# Mutating a nanobody against a Calditrichota response regulator

The target was a response regulator from Calditrichota, possibly just one domain of the protein. The binder was a 121-residue nanobody (VHH).

Target sequence: MRALIVEDNFTNRKILQRFLEDKFETDVAVDGLEAVAAFQEALNEGKPYNVIFLDIMMPNKDGMEVLRDIREYEEKRGIMGLDGVKIIMTSSLEGNHDILNAFKAGCEAYIVKPYNKQQIEARLAELGCDTVTV

Starting nanobody: QVQLVESGGGLVQAGGSLRLSCAASGFTSDDYIMHWYRQAPGKEREWVAAIDSIDGETHYADSVKGRFTISRDNAKNTVYLQMNSLKPEDTAVYYCNVVIIDEDYTVYQYWGQGTQVTVSS

Here is the predicted structure of the unmutated complex.
């Protein structure tokens, strides 16, 4: 399975890679522009990502803008609903308003930083993005 | 107890060089990310550089890229910051920081005491 890690913080990227490396081929994007480009390239090559970990707070293009761009791109290609890439938002923001806005914009899950293994694994299992059959 | 001890700070002329060291002890994990931060008087602490113990990958703040080099010595559990082409703007207390990832994926963070770097014009 393929995962895209969208995170501008070096250490957070490295932590996520360690959590995912046993189950996923991981790619990294350090800002929102790289993230959109990587998503589009993977989809156009017929090797789409199964899951994207998408940081909200980034310079240039933030994670909410990336989420909208990805969903818009999918819609134009006729990819709808449950057929879209699974997007897990990550953020230091823990307010109910911020979490609800992310779900309204079309993410499938939300993780408040700092990361832990149990949160990551639980969200992947909920989305069917692990290799372990239930 | 985890301890980080910085050394190698001092007074240097603009355009000169210094090498900072951070000696780490009190943990056994080989899985960590080491950082240098700096804090100038009256300013917020800013991140400078990082190195990953697993793959040796490095990353730098734009303000120091091309002038500073982070490296580590696996045998000595020591991380270095080679600072070249120093500018008065590099004057700060430099702090070592470690992020340790254990086998349970618990993340621990520790700070050193800092070492003063002063760059005169």
């Amino acid at each position: 399975m393929r995962a895209l890690i969208v995170e501008d913080n070096f250490t957070n990227r490295k932590i996520l890679q360690r959590f995912l490396e046993d189950k996923f081929e991981t790619d990294v994007a350090v800002d929102g522009l790289e993230a959109v480009a990587a998503f589009q390239e993977a989809l156009n090559e017929g090797k789409p990502y199964n899951v994207i970990f998408l940081d909200i707070m980034m310079p240039n293009k933030d994670g909410m803008e990336v989420l909208r761009d990805i969903r818009e791109y999918e819609e134009k290609r006729g990819i709808m609903g449950l057929d879209g890439v699974k997007i897990i938002m990550t953020s230091s923001l823990e307010g109910n308003h911020d979490i609800l806005n992310a779900f309204k914009a079309g993410c499938e899950a939300y993780i408040v930083k700092p990361y832990n293994k149990q949160q990551i694994e639980a969200r992947l299992a909920e989305l069917g993005c692990d290799t372990v059959t239930v | 107890q985890v301890q980080l001890v910085e050394s190698g700070g001092g007074l240097v002329q603009a355009g000169g060089s210094l090498r900072l060291s951070c000696a780490a002890s009190g943990f056994t994990s080989d899985d960590y990310i080491m950082h240098w931060y700096r804090q100038a008087p009256g300013k917020e602490r800013e991140w400078v550089a990082a190195i990953d113990s697993i793959d040796g990958e490095t990353h730098y703040a734009d303000s120091v890229k091309g002038r500073f080099t982070i490296s580590r010595d696996n045998a000595k559990n020591t991380v270095y910051l080679q600072m070249n082409s120093l500018k008065p703007e590099d004057t700060a207390v430099y702090y070592c920081n470690v992020v340790i990832i254990d086998e349970d994926y618990t993340v621990y963070q520790y700070w050193g005491q800092g070492t003063q770097v002063t760059v005169s014009s």

The target site was helical, comprising F10, T11, K14, I15, R18, F19, E21, K117 and Q118. Numbering runs sequentially along each chain rather than following an antibody scheme. Every mutation was in the nanobody, made on the best design so far, the incumbent. All structures and outcomes came from computational predictions of the interface, not from measurements.

## Trial 1: D52I+I54S

In CDR2, D52 lay against target F10 and K14 and formed salt bridges with K14 and R18, while I54 only grazed R18. Computed against the incumbent, D52I+I54S was strongly negative for binding. No reliable pose emerged. Losing a carboxylate shared by two positive side chains was the likely cause, though the mutations were not separated.

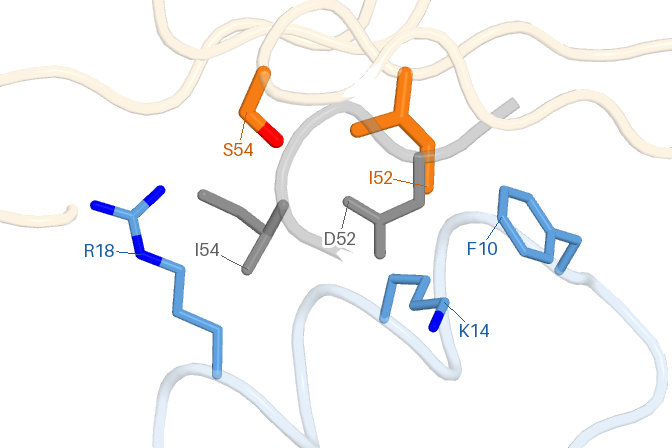
D52I+I54S beside target F10, K14 and R18, with old side chains gray, new ones orange and target residues blue. Dashes in these pictures mark polar contacts in a single prediction; the description keeps to bonds found in a majority of the models.

## Trial 2: D31N

D31 in CDR1 rested against target R18 and formed a salt bridge with it. The prediction for D31N was affinity-reducing, and the binder could not be placed confidently. Asparagine keeps aspartate's size but is neutral, which suggested that the charge mattered.

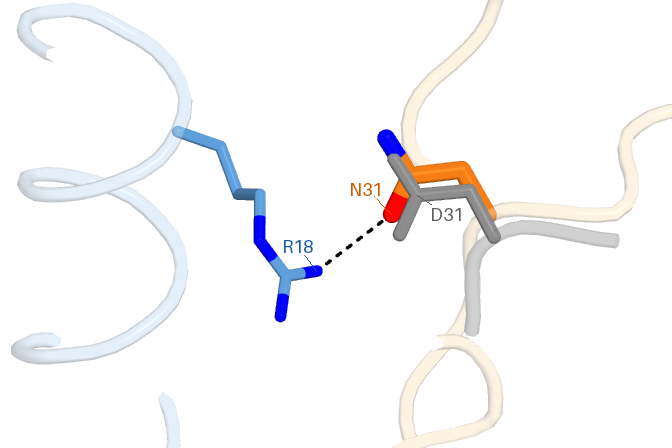
D31N near target R18.

## Trial 3: D31V

Valine next replaced the same partner of target R18. With D31V, the modelled association seemed to deteriorate, again leaving no trustworthy pose. A nonpolar side chain apparently could not replace the ion pair either.

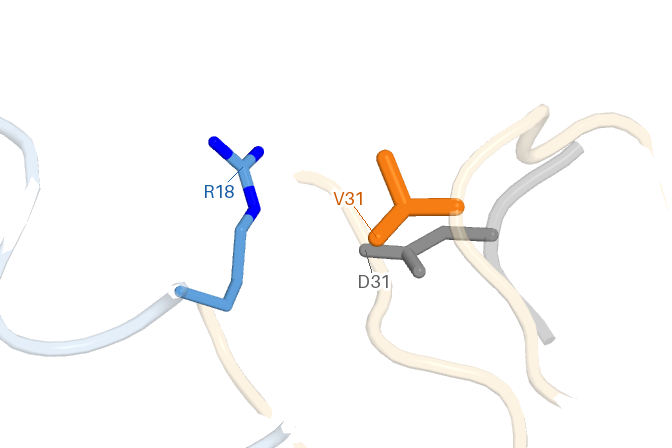
D31V beside target R18.

## Trial 4: D31S+D55W+D104W

D31 paired with target R18 and CDR2's D55 with target K14, while CDR3's D104 had no steady contact. With D31S+D55W+D104W in place, predicted binding fell sharply and the pose became uncertain. Removing three negative charges plausibly hurt at this positive site, though the added bulk could also have contributed.

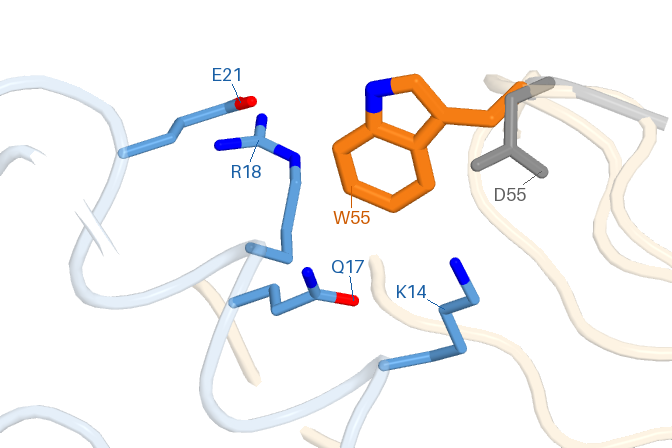
D55W with target K14, Q17, R18 and E21.

## Trial 5: I33Y

I33 in CDR1 nestled among target F10, T11 and K14. The computed effect of I33Y was strongly negative for binding. No dependable pose was found, perhaps because this central position had no room for an aromatic ring.

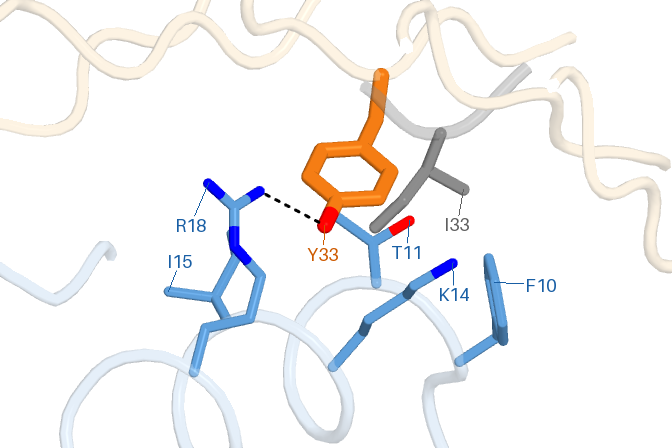
I33Y among target F10, T11, K14, I15 and R18.

## Trial 6: V99I

V99 in CDR3 leaned on target T11. V99I was predicted to be roughly affinity-neutral. I99 only brushed target T11 and I15, and binder V107 lost its contact with I15, so the extra carbon seemed to bring no net packing gain. The incumbent stayed.

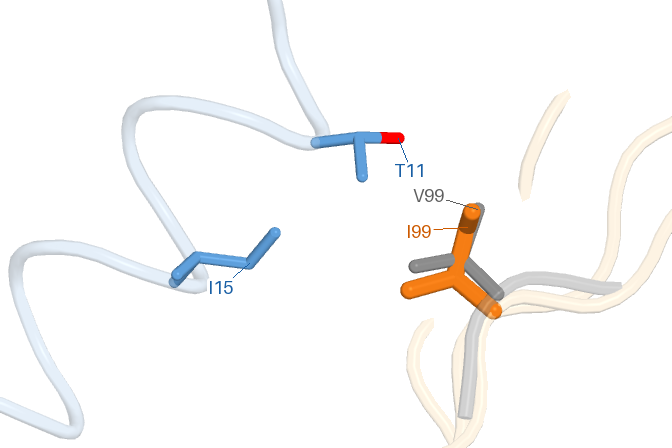
V99I near target T11 and I15.

## Trial 7: E57D+Y105G

E57 in CDR2 touched target F10 and formed a salt bridge with K14, while Y105 in CDR3 lay on target F19 and K117. With E57D+Y105G, the predicted association seemed to hold, and the incumbent stayed.

D57 preserved the glutamate's contacts, and G105 made a backbone-to-backbone hydrogen bond with target K117. Binder I101 reached target F19, and binder D104 gained a backbone hydrogen bond with target Q118. These additions may have offset the missing ring.

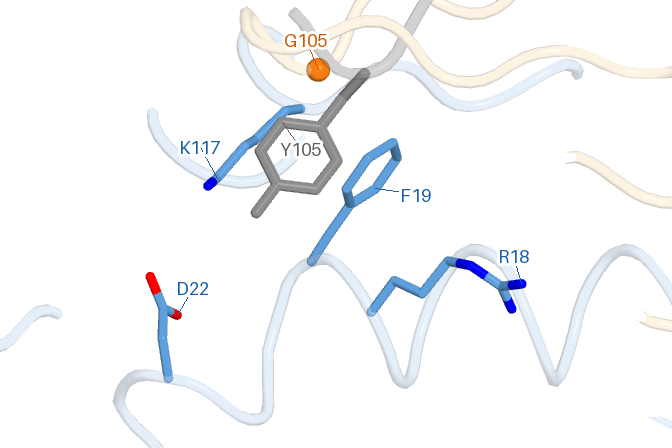
Y105G with target R18, F19, D22 and K117.

## Trial 8: A50V

A50 in CDR2 sat against target F10. With A50V in place, predicted binding fell, and no convincing pose remained. Valine's two extra methyl groups probably crowded the phenylalanine.

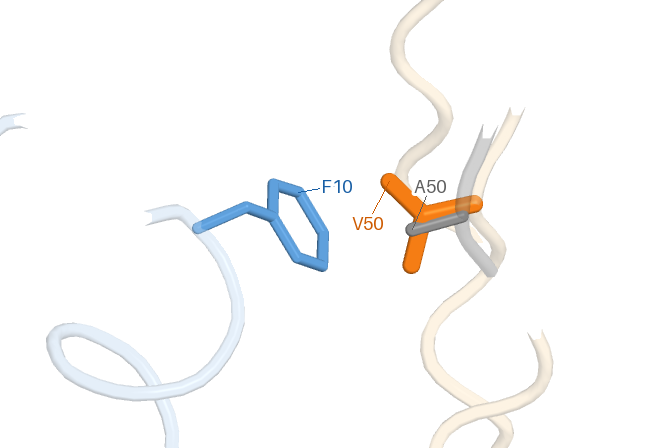
A50V beside target F10.

## Trial 9: I51L+H59S

In CDR2, I51 skimmed target F10 and H59 pressed against it. Computed against the incumbent, I51L+H59S was positive for binding and became the new incumbent.

L51 still only skimmed F10, S59 kept its contact, and binder I33 now also reached target R18. A smaller neighbor may have let F10 settle better, but neither mutation was tested alone.

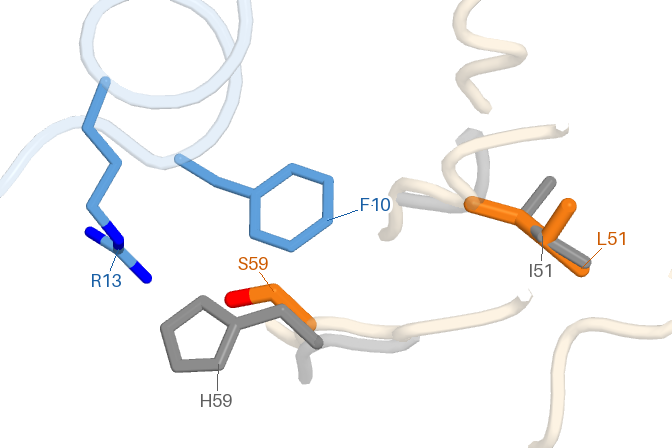
I51L+H59S near target F10 and R13.

## Trial 10: Y105K+V107I

Y105 contacted target F19 and K117, and nearby V107 contacted target I15. The prediction for Y105K+V107I was about affinity-neutral, so the pair was not kept.

K105 retained the tyrosine's contacts and added a salt bridge with target E21, while I107 spanned target I15 and F19. Binder I33 lost target R18, however, possibly cancelling those gains.

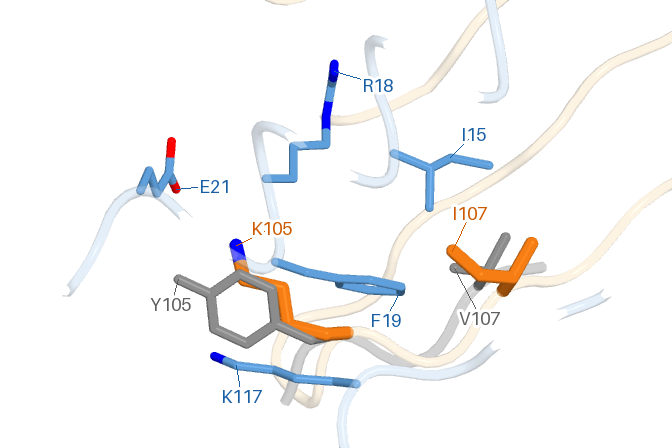
Y105K+V107I with target I15, R18, F19, E21 and K117.

## Trial 11: Y105K

This time only the tyrosine on target F19 and K117 changed. With Y105K, the modelled association seemed to hold, leaving the incumbent in place. K105 again kept both contacts and paired with target E21, and binder I33 again lost target R18. Lysine's long aliphatic stem could apparently stand in for the ring, but the new salt bridge brought no clear benefit.

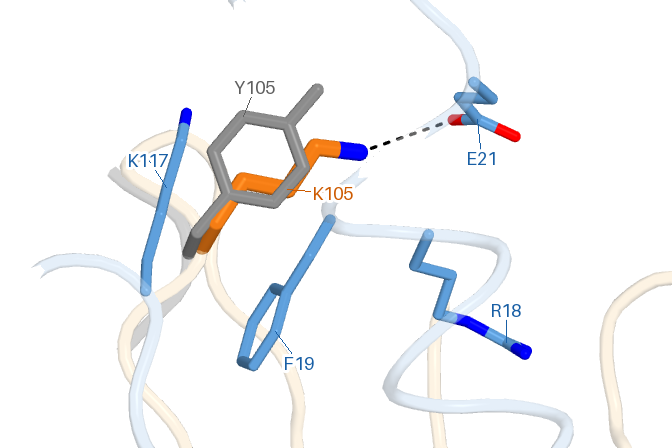
Y105K near target R18, F19, E21 and K117.

## Trial 12: I54V

I54 made only glancing contact with target R18. With I54V in place, predicted binding stayed level, and the mutation was not kept. V54 touched R18 just as lightly, suggesting a peripheral position.

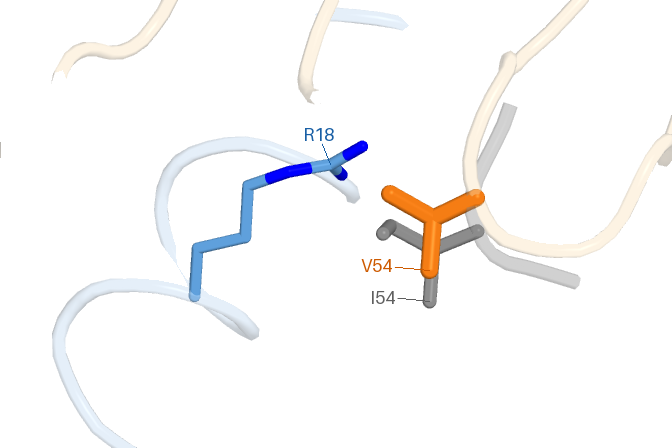
I54V near target R18.

## Trial 13: I33V+E57P+I101V

I33 contacted target F10, T11, K14 and R18. E57 touched F10 and paired with K14, and CDR3's I101 rested on R18. Computed against the incumbent, I33V+E57P+I101V was strongly negative for binding and gave no reliable pose. Reduced packing, a lost salt bridge and proline's backbone constraint were all possible causes.

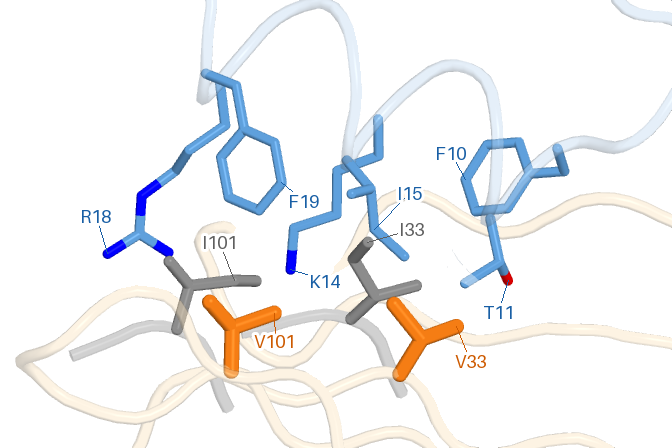
I33V+I101V with target F10, T11, K14, I15, R18 and F19.

## Trial 14: I54R

I54, at the fringe of target R18, was changed to arginine. I54R was predicted to be about affinity-neutral and was not kept. R54 lay against R18 and formed a salt bridge with target E21, while binder I101 gained target I15. Repulsion between the two arginines may have offset these additions.

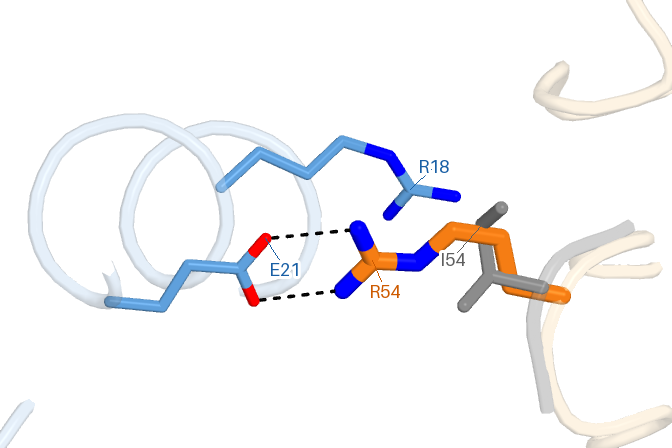
I54R beside target R18 and E21.

## Trial 15: Y105K+T106E+V107I

Y105 lay on target F19 and K117 and V107 on target I15, while T106 between them had no steady contact. With Y105K+T106E+V107I, the predicted association seemed to improve, and this became the incumbent.

K105 and I107 made the same contacts as in trial 10, and E106 had no steady partner. T106E was the only difference from that trial, so it appeared to tip the balance in this combination. Its charge may have suited the site's positive residues at a distance, or helped position the loop.

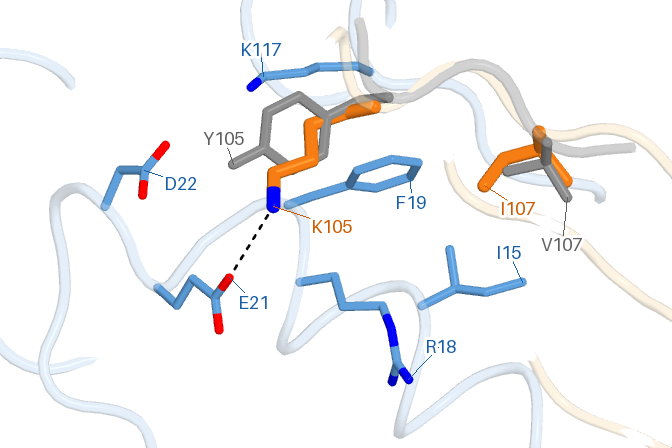
Y105K+V107I with target I15, R18, F19, E21, D22 and K117.

## Trial 16: Q109E

Q109 in CDR3 had no consistent contact with the target. With Q109E in place, predicted binding rose, and the mutation was carried forward. E109 also lacked a steady partner, so contacts did not explain the gain. Longer-range electrostatic attraction was one possibility.

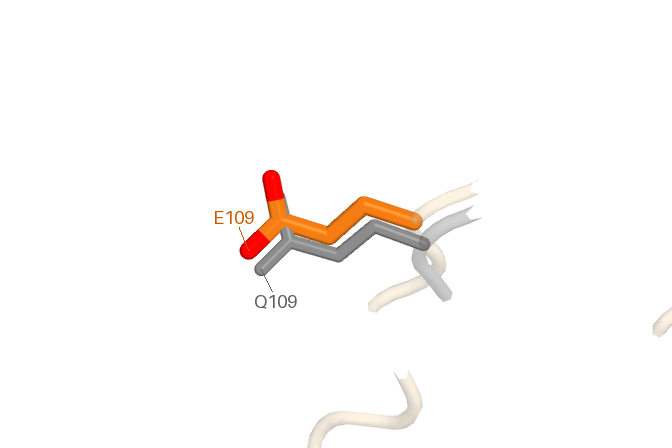
Q109E, with no target residue close enough to be drawn.

## Trial 17: I101W

I101 rested on target R18. Computed against the incumbent, I101W was negative for binding and was dropped. W101 touched both target I15 and R18, but binder K105 lost target K117. The large ring may have nudged the rest of CDR3 out of position.

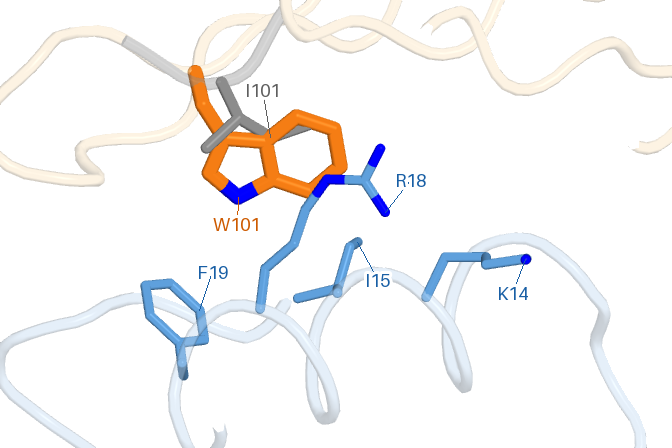
I101W with target K14, I15, R18 and F19.

## The final design and what this target wants

The best design came from trial 16 and carried I51L+H59S+Y105K+T106E+V107I+Q109E. Its predicted binding was far better than the start's, with moderate confidence in the modelled interface.

Final nanobody: QVQLVESGGGLVQAGGSLRLSCAASGFTSDDYIMHWYRQAPGKEREWVAALDSIDGETSYADSVKGRFTISRDNAKNTVYLQMNSLKPEDTAVYYCNVVIIDEDKEIYEYWGQGTQVTVSS

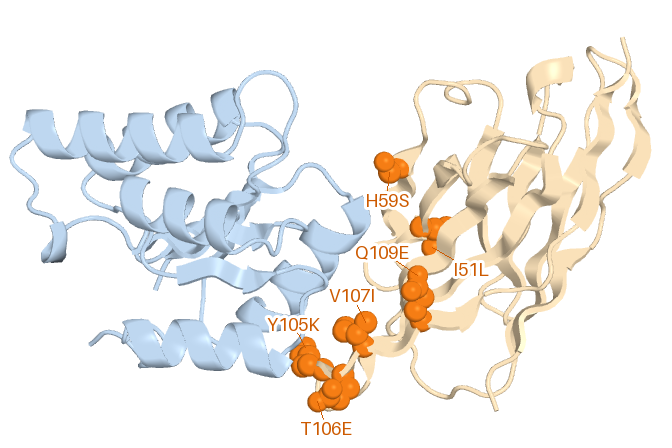
The final complex, with the target pale blue, the binder pale orange and side chains that differ from the start shown as orange spheres.

The predictions favored acidic binder residues at 31, 52, 55 and 57, facing target K14 and R18. Every trial that removed one of these charges fared worse, although only D31 was tested alone. Around target F10 and T11, they favored compact packing from binder I33, A50 and S59, the last adopted together with L51. Binder H35, never varied, hydrogen-bonded to T11.

In CDR3, the favored design placed I101 on target R18 and I107 across target I15 and F19. Binder K105 touched target F19 and K117, paired with E21 and hydrogen-bonded to the R18 backbone, yet position 105 seemed tolerant, as did 54. Glutamates at 106 and 109 improved predicted binding without steady contacts.

The changes to avoid, on these predictions, were neutralizing the acidic cluster and adding bulk at binder positions 33, 50 or 101.